Redesigning a minibinder against a phage tail assembly chaperone

The target was phage tail assembly chaperone G from Clostridia, possibly a single domain of it: MKIVVKNKEYDSGKLGRKKYKEYSEVREDLSDEGKSYTDADLDRMVKVIVTLFDNQFTEDDINEDFEVSDIIYNFLRFDIEIGEKLTEKLDKTNNLFMIGKK

The starting binder was this 66-residue miniprotein: SEERRRKLKAIREALRESLEEMEKVLQERRRVGGKDPEKEEELDRELRRIRMEIRYNMRLQAKLLQ

Backbone model:
């Protein structure tokens, strides 16, 4: 997955179980009421994004370069992309298993 | 199963569409820039609706992946 911070592009690299778990925990802890995200919610989003990219940039870099709406958009985009990668792995495993039974 | 795969594909497509819509609403909100408070409030309501739709679909996806 890729992000541009202060005009430099970064890549998240491999999505391990630790990164996935940390990201999922933030998603589950966010407010459910349909209200605007709190400052605490935004801080958690920024922290998990920095962790996802292996600390190649800092929370300050995001907070200085991104508007609040960009933080939310990127948090949701990465959540969706992580889900897509898991779905792709399941599809490949099922296909290989079905081929092997022939 | 094939039914599970079809559901996951539909969810992925819905999520991508929601992200594209969210990006367009954010662009419009920047263009308004506080010049039209009624329009800005309408766009903020749209962002909340889209966010909740994404959240709902992500929960469905998570259940299917277990």

Every structure and binding effect described here was computed, not measured.

The first design put leucine in place of Arg48 and histidine in place of Gln61, both on the binder's second helix. Arg48 had no lasting contact, while Gln61 rested against the target's Gly83. The verdict on the pair: probably a worse binder. It had no reliable docked position, so neither change could be singled out, and the starting binder remained the template.

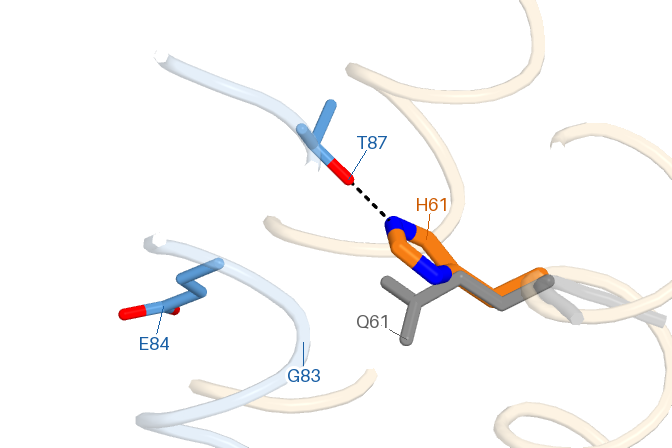
Histidine in place of Gln61 near the target's Gly83, Glu84 and Thr87, with the old side chain gray, the new one orange and target residues blue. The close-ups each come from a single predicted structure, whose polar contacts are dashed; the text goes by what most predictions agree on, which may be fewer bonds.

Next came lysine in place of both Arg5, on the first helix, and Leu65, on the second. Arg5 formed a salt bridge with the target's Asp91, and Leu65 lay against its Leu86 and Leu90. Introduced into the binder, the lysines compromised predicted affinity. The binding mode became uncertain. A charge facing two leucines was a plausible cause, though it was never tested alone.

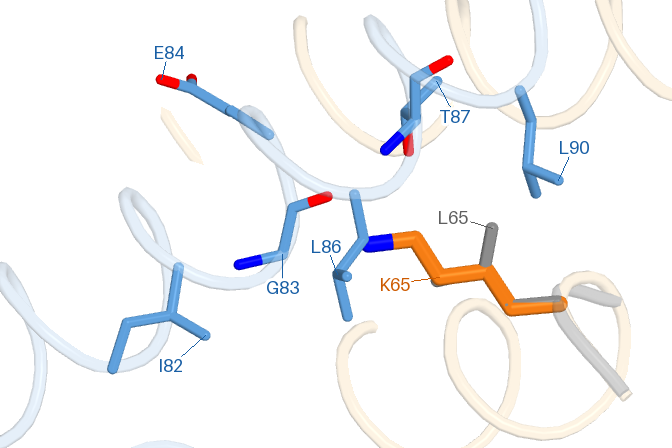
Lysine in place of Leu65, overlaid on the template's pose, near the target's Gly83, Leu86 and Leu90.

Another design tried tyrosine in place of Arg30, a first-helix residue paired with the target's Asp70. Basically, tyrosine pushed predicted binding sharply downward, leaving no trustworthy placement. A neutral ring cannot form a salt bridge, which suggested that the positive charge mattered.

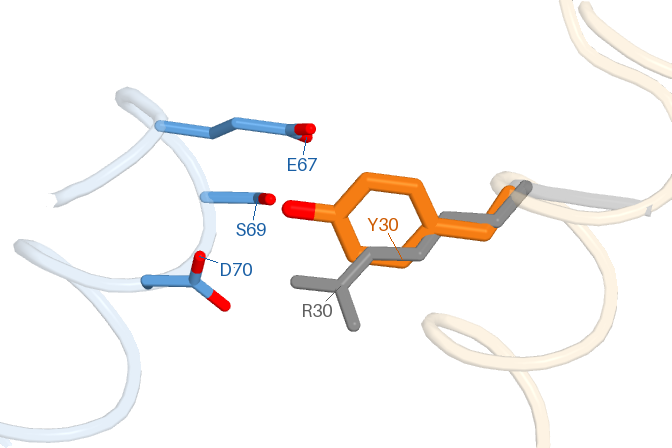
Tyrosine in place of Arg30, overlaid on the template's pose, beside the target's Glu67, Ser69 and Asp70.

Leucine in place of Met22 was then combined with isoleucine in place of Leu26. Both original residues sat on the first helix against the target's Tyr73, and Met22 also reached its Leu76. Against the target, the pair made for a better predicted binder, which became the template. Ile26 stayed on Tyr73, while Leu22 only grazed Tyr73 and Leu76. The binder's Arg30 gained a hydrogen bond to the target's Ser69, and its Arg48 met the target's Lys35, so the helices may have settled more favorably.

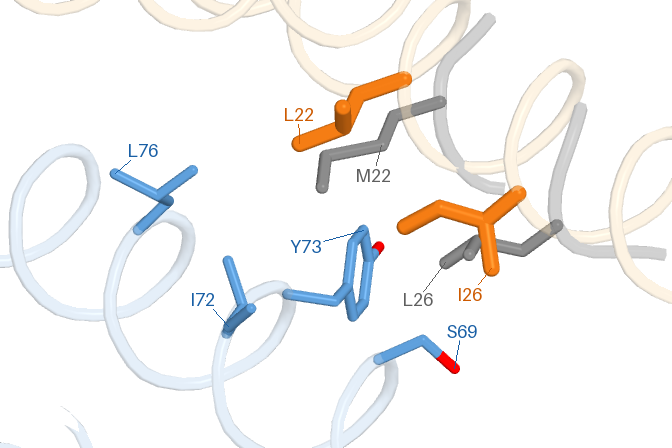
Leucine in place of Met22 and isoleucine in place of Leu26, with the target's Ser69, Ile72, Tyr73 and Leu76.

On that template, the first helix received alanine in place of Leu19 and aspartate in place of Glu23. Leu19 nestled among the target's Tyr73, Arg77 and Ile80, and Glu23 leaned on Tyr73. The call on these two: probably a much worse binder. No dependable complex emerged. Both side chains were shorter, which may have left a gap around Tyr73.

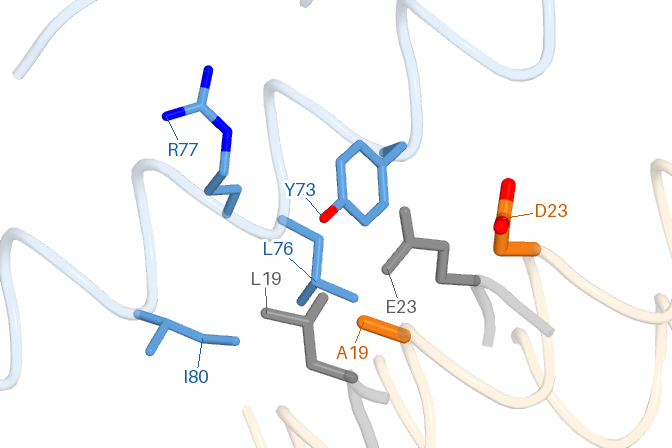
Alanine in place of Leu19 and aspartate in place of Glu23, with the target's Tyr73, Leu76, Arg77 and Ile80.

Then came asparagine in place of Arg30, which now formed salt bridges with the target's Glu67 and Asp70 and a hydrogen bond with its Ser69. Once introduced, asparagine lowered the expected affinity. It merely brushed Glu67 and Ser69, and apparently lacked the charge and reach to engage this acidic patch.

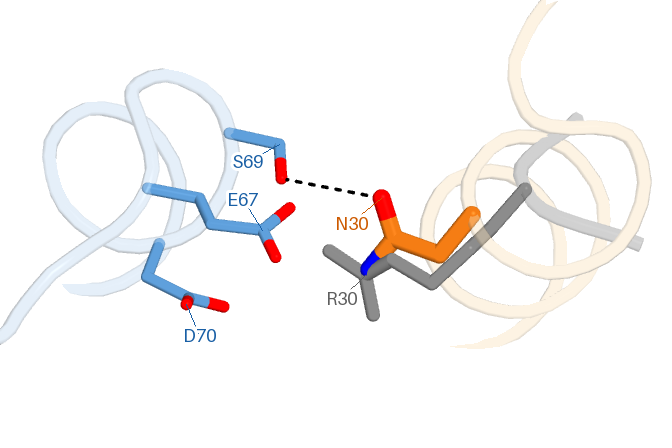
Asparagine in place of Arg30, beside the target's Glu67, Ser69 and Asp70.

The next design had tryptophan in place of Arg16 and valine in place of Leu19. On the first helix, Arg16 paired with the target's Glu84, while Leu19 contacted its Tyr73, Arg77 and Ile80. Essentially, the changes drove modelled binding far downward, and the binder's position was unresolved. Shrinking Leu19 had now featured in two large losses, although the bulky tryptophan could also have been responsible.

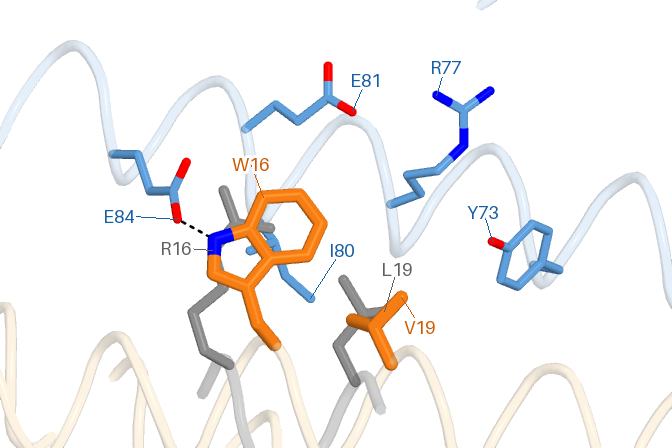
Tryptophan in place of Arg16 and valine in place of Leu19, with the target's Tyr73, Arg77, Ile80 and Glu84.

On the second helix, valine went in place of Arg51, which lay against the target's Tyr37 and Leu76. Valine made for a better binder in the predictions and joined the template. It kept both contacts, suggesting that a compact, uncharged side chain suited this greasy spot. The binder's Ile26 also picked up the target's Ser69, and its Arg55 reached Tyr37, while its Leu8, Arg30 and Arg48 each gave up an interaction.

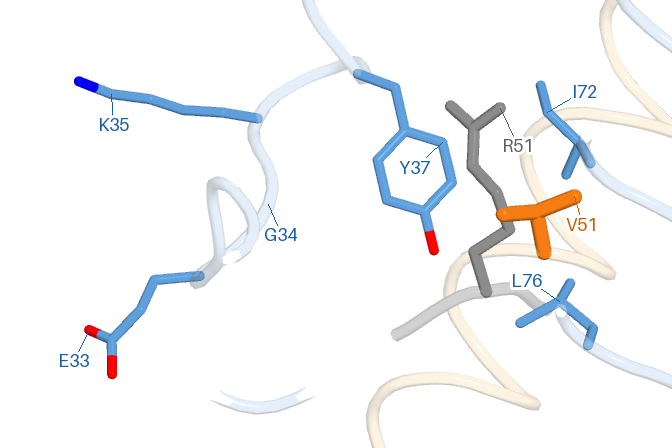
Valine in place of Arg51, near the target's Tyr37, Ile72 and Leu76.

Another design placed lysine in place of Arg30, still bridging the target's Glu67 and Asp70. The reading on lysine: probably a better binder, and it was carried forward. Lys30 kept only the Asp70 salt bridge. Retaining the charge likely set it apart from tyrosine and asparagine, but the contacts did not explain its advantage over arginine.

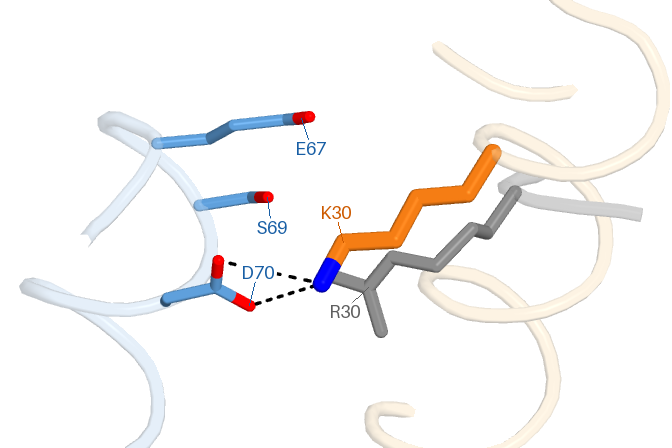
Lysine in place of Arg30, beside the target's Glu67, Ser69 and Asp70.

Serine in place of Arg16 followed, at the binder's salt bridge to the target's Glu84. With serine introduced, predicted affinity was roughly conserved, and the template stayed as it was. Ser16 made no persistent contact, so the bridge seemed dispensable, perhaps because exposed charges interact nearly as well with water.

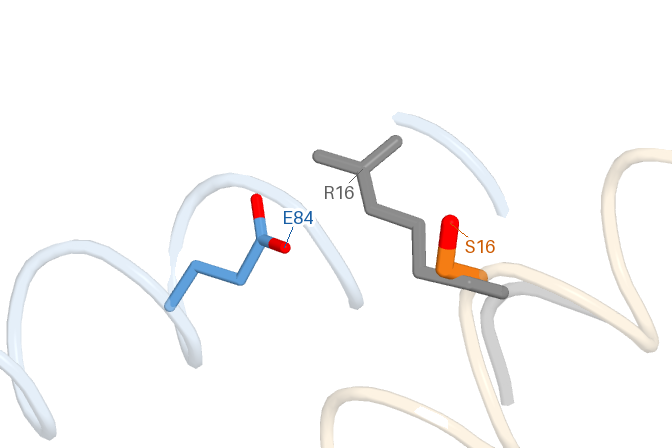
Serine in place of Arg16, opposite the target's Glu84.

Aspartate in place of Leu22 came together with serine in place of Arg48. Leu22 touched the target's Tyr73, and Arg48 skimmed its loop residues Gly34 and Ser36. Basically, the pair moved computed binding nowhere, and it was not kept. Asp22 still met Tyr73, Ser48 had no regular partner, and the binder's Arg29 gained a salt bridge to the target's Glu67. Position 22 seemed not to need a hydrophobic residue, unless that bridge masked a loss.

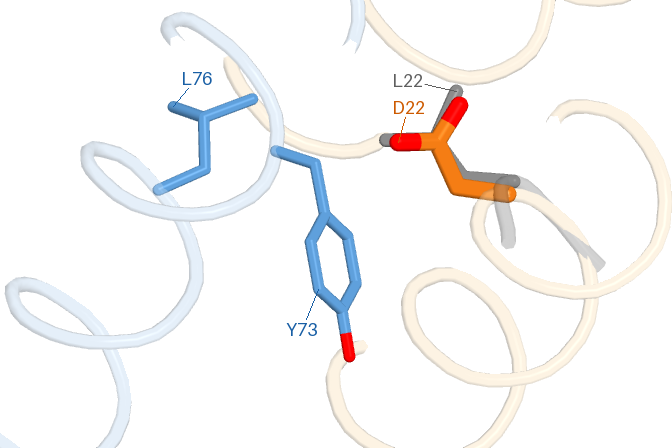
Aspartate in place of Leu22, with the target's Tyr73 and Leu76.

The next changes were methionine in place of Ile26, which contacted the target's Ser69 and Tyr73, and lysine in place of Met52, which lay on its Gly34 from the second helix. Against the target, they made for a worse predicted binder. Met26 kept both partners and added Asp70, Lys52 shifted to the target's Glu33, and the binder's Arg55 switched its backbone hydrogen bond from the target's Ser31 to Leu30. Flexible methionine may have cost more to hold still, but the two effects could not be separated.

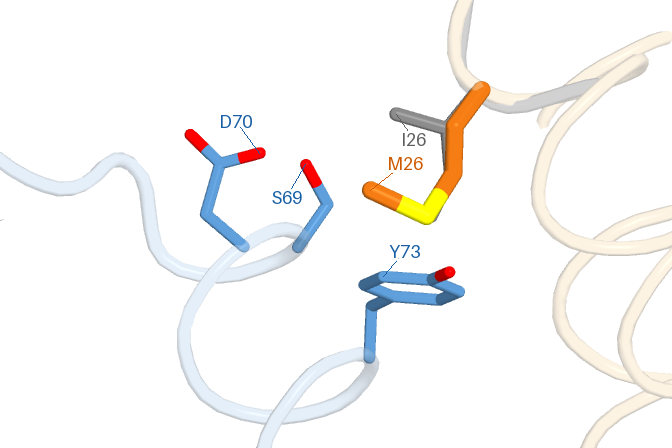
Methionine in place of Ile26, with the target's Ser69, Asp70 and Tyr73.

Leucine in place of Arg12 was paired with valine in place of Ile54. Arg12, on the first helix, formed a salt bridge with the target's Glu84 and a hydrogen bond to its Ile80 backbone; Ile54, on the second, rested on its Leu76. The assessment: probably a worse binder. Leu12 lay against the target's Glu84 and Thr87 but could make neither polar bond, while Val54 still reached Leu76. Either the lost bonds or valine's smaller surface could have accounted for the drop.

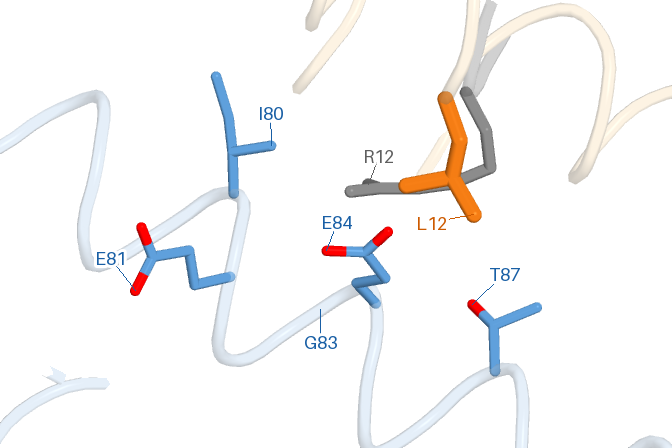
Leucine in place of Arg12, near the target's Ile80, Glu84 and Thr87.

Near the binder's N-terminus, leucine went in place of Arg4, which only glanced off the target's Leu90. Introduced alone, it left the expected affinity about the same and was not adopted. Leu4 found no stable partner, so the position was probably too peripheral to matter.

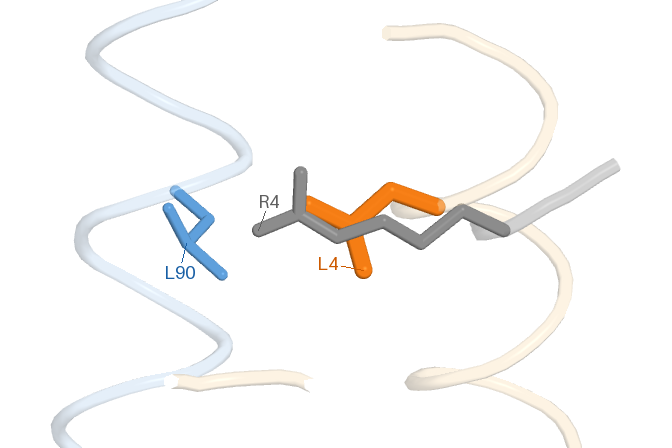
Leucine in place of Arg4, near the target's Leu90.

Isoleucine in place of Arg5 then accompanied tyrosine in place of Gln61. In this template, Arg5 made only faint contact with the target's Asp91 and Asn94, as did Gln61 with its Gly83 and Thr87. Put simply, the changes pushed predicted binding steeply upward, and both entered the template. Ile5 settled against the target's Leu90, Asp91 and Asn94. Tyr61 covered Gly83 and hydrogen-bonded to Thr87 and the backbone of Gly83 and Glu84. The binder's Lys9 also paired with Asp91, and its Leu65 reached Gly83. Glycine leaves room for a ring, and tyrosine reaches farther than the histidine tried earlier, but the gain could not be assigned to either change alone.

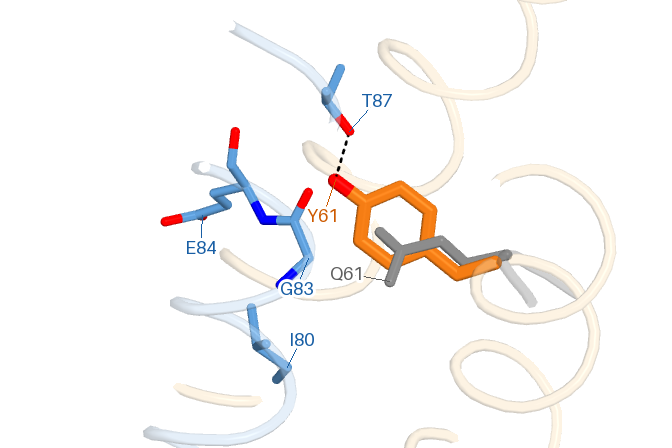
Tyrosine in place of Gln61, with the target's Ile80, Gly83, Glu84 and Thr87.

Lysine was then tried in place of Ile26, still in contact with the target's Ser69 and Tyr73. Against the target, it made for a far worse predicted binder, with no credible binding position. Despite the target's nearby Asp70, this site appeared to need a hydrophobic side chain beside the tyrosine ring.

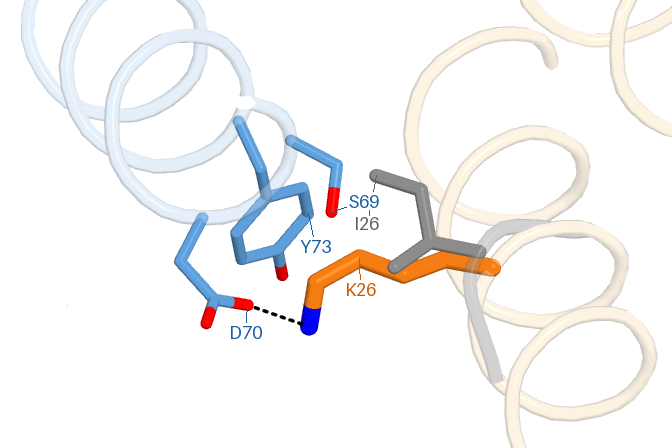
Lysine in place of Ile26, with the target's Ser69, Asp70 and Tyr73.

The best design was therefore the template carrying Ile5, Leu22, Ile26, Lys30, Val51 and Tyr61. It had a confidently modelled interface and was predicted to bind far better than the starting binder.

Its sequence was: SEERIRKLKAIREALRESLEELEKVIQERKRVGGKDPEKEEELDRELRRIVMEIRYNMRLYAKLLQ

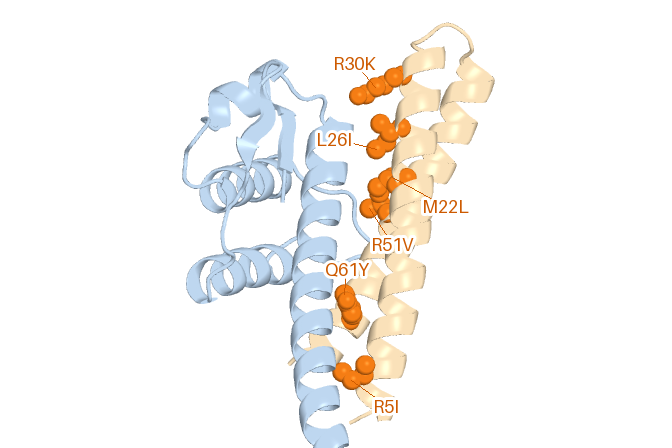
The final complex, with the target pale blue, the binder pale orange and the side chains that differ from the start as orange spheres.

The predictions favored a hydrophobic center over the target's Tyr73, Leu76 and Ile80. On the binder, that meant leucine at 19, isoleucine at 26 and compact valine at 51, supported by Leu15, Ile54 and Met58. At one end, binder position 30 wanted a positive charge facing the target's Asp70, preferably lysine. At the other, the favored pairing was isoleucine at 5 against the target's Leu90 and tyrosine at 61 over its Gly83, with the binder's Leu65 alongside. Binder positions 4 and 16 each tolerated a substitution, as did 22 and 48 together.

The clearest things to avoid, by these predictions, were lysine at binder position 26 and a neutral residue at 30. Shrinking Leu19 or Ile54, putting a charge at 65 and removing Arg12 also looked risky, though each was tested only alongside another change.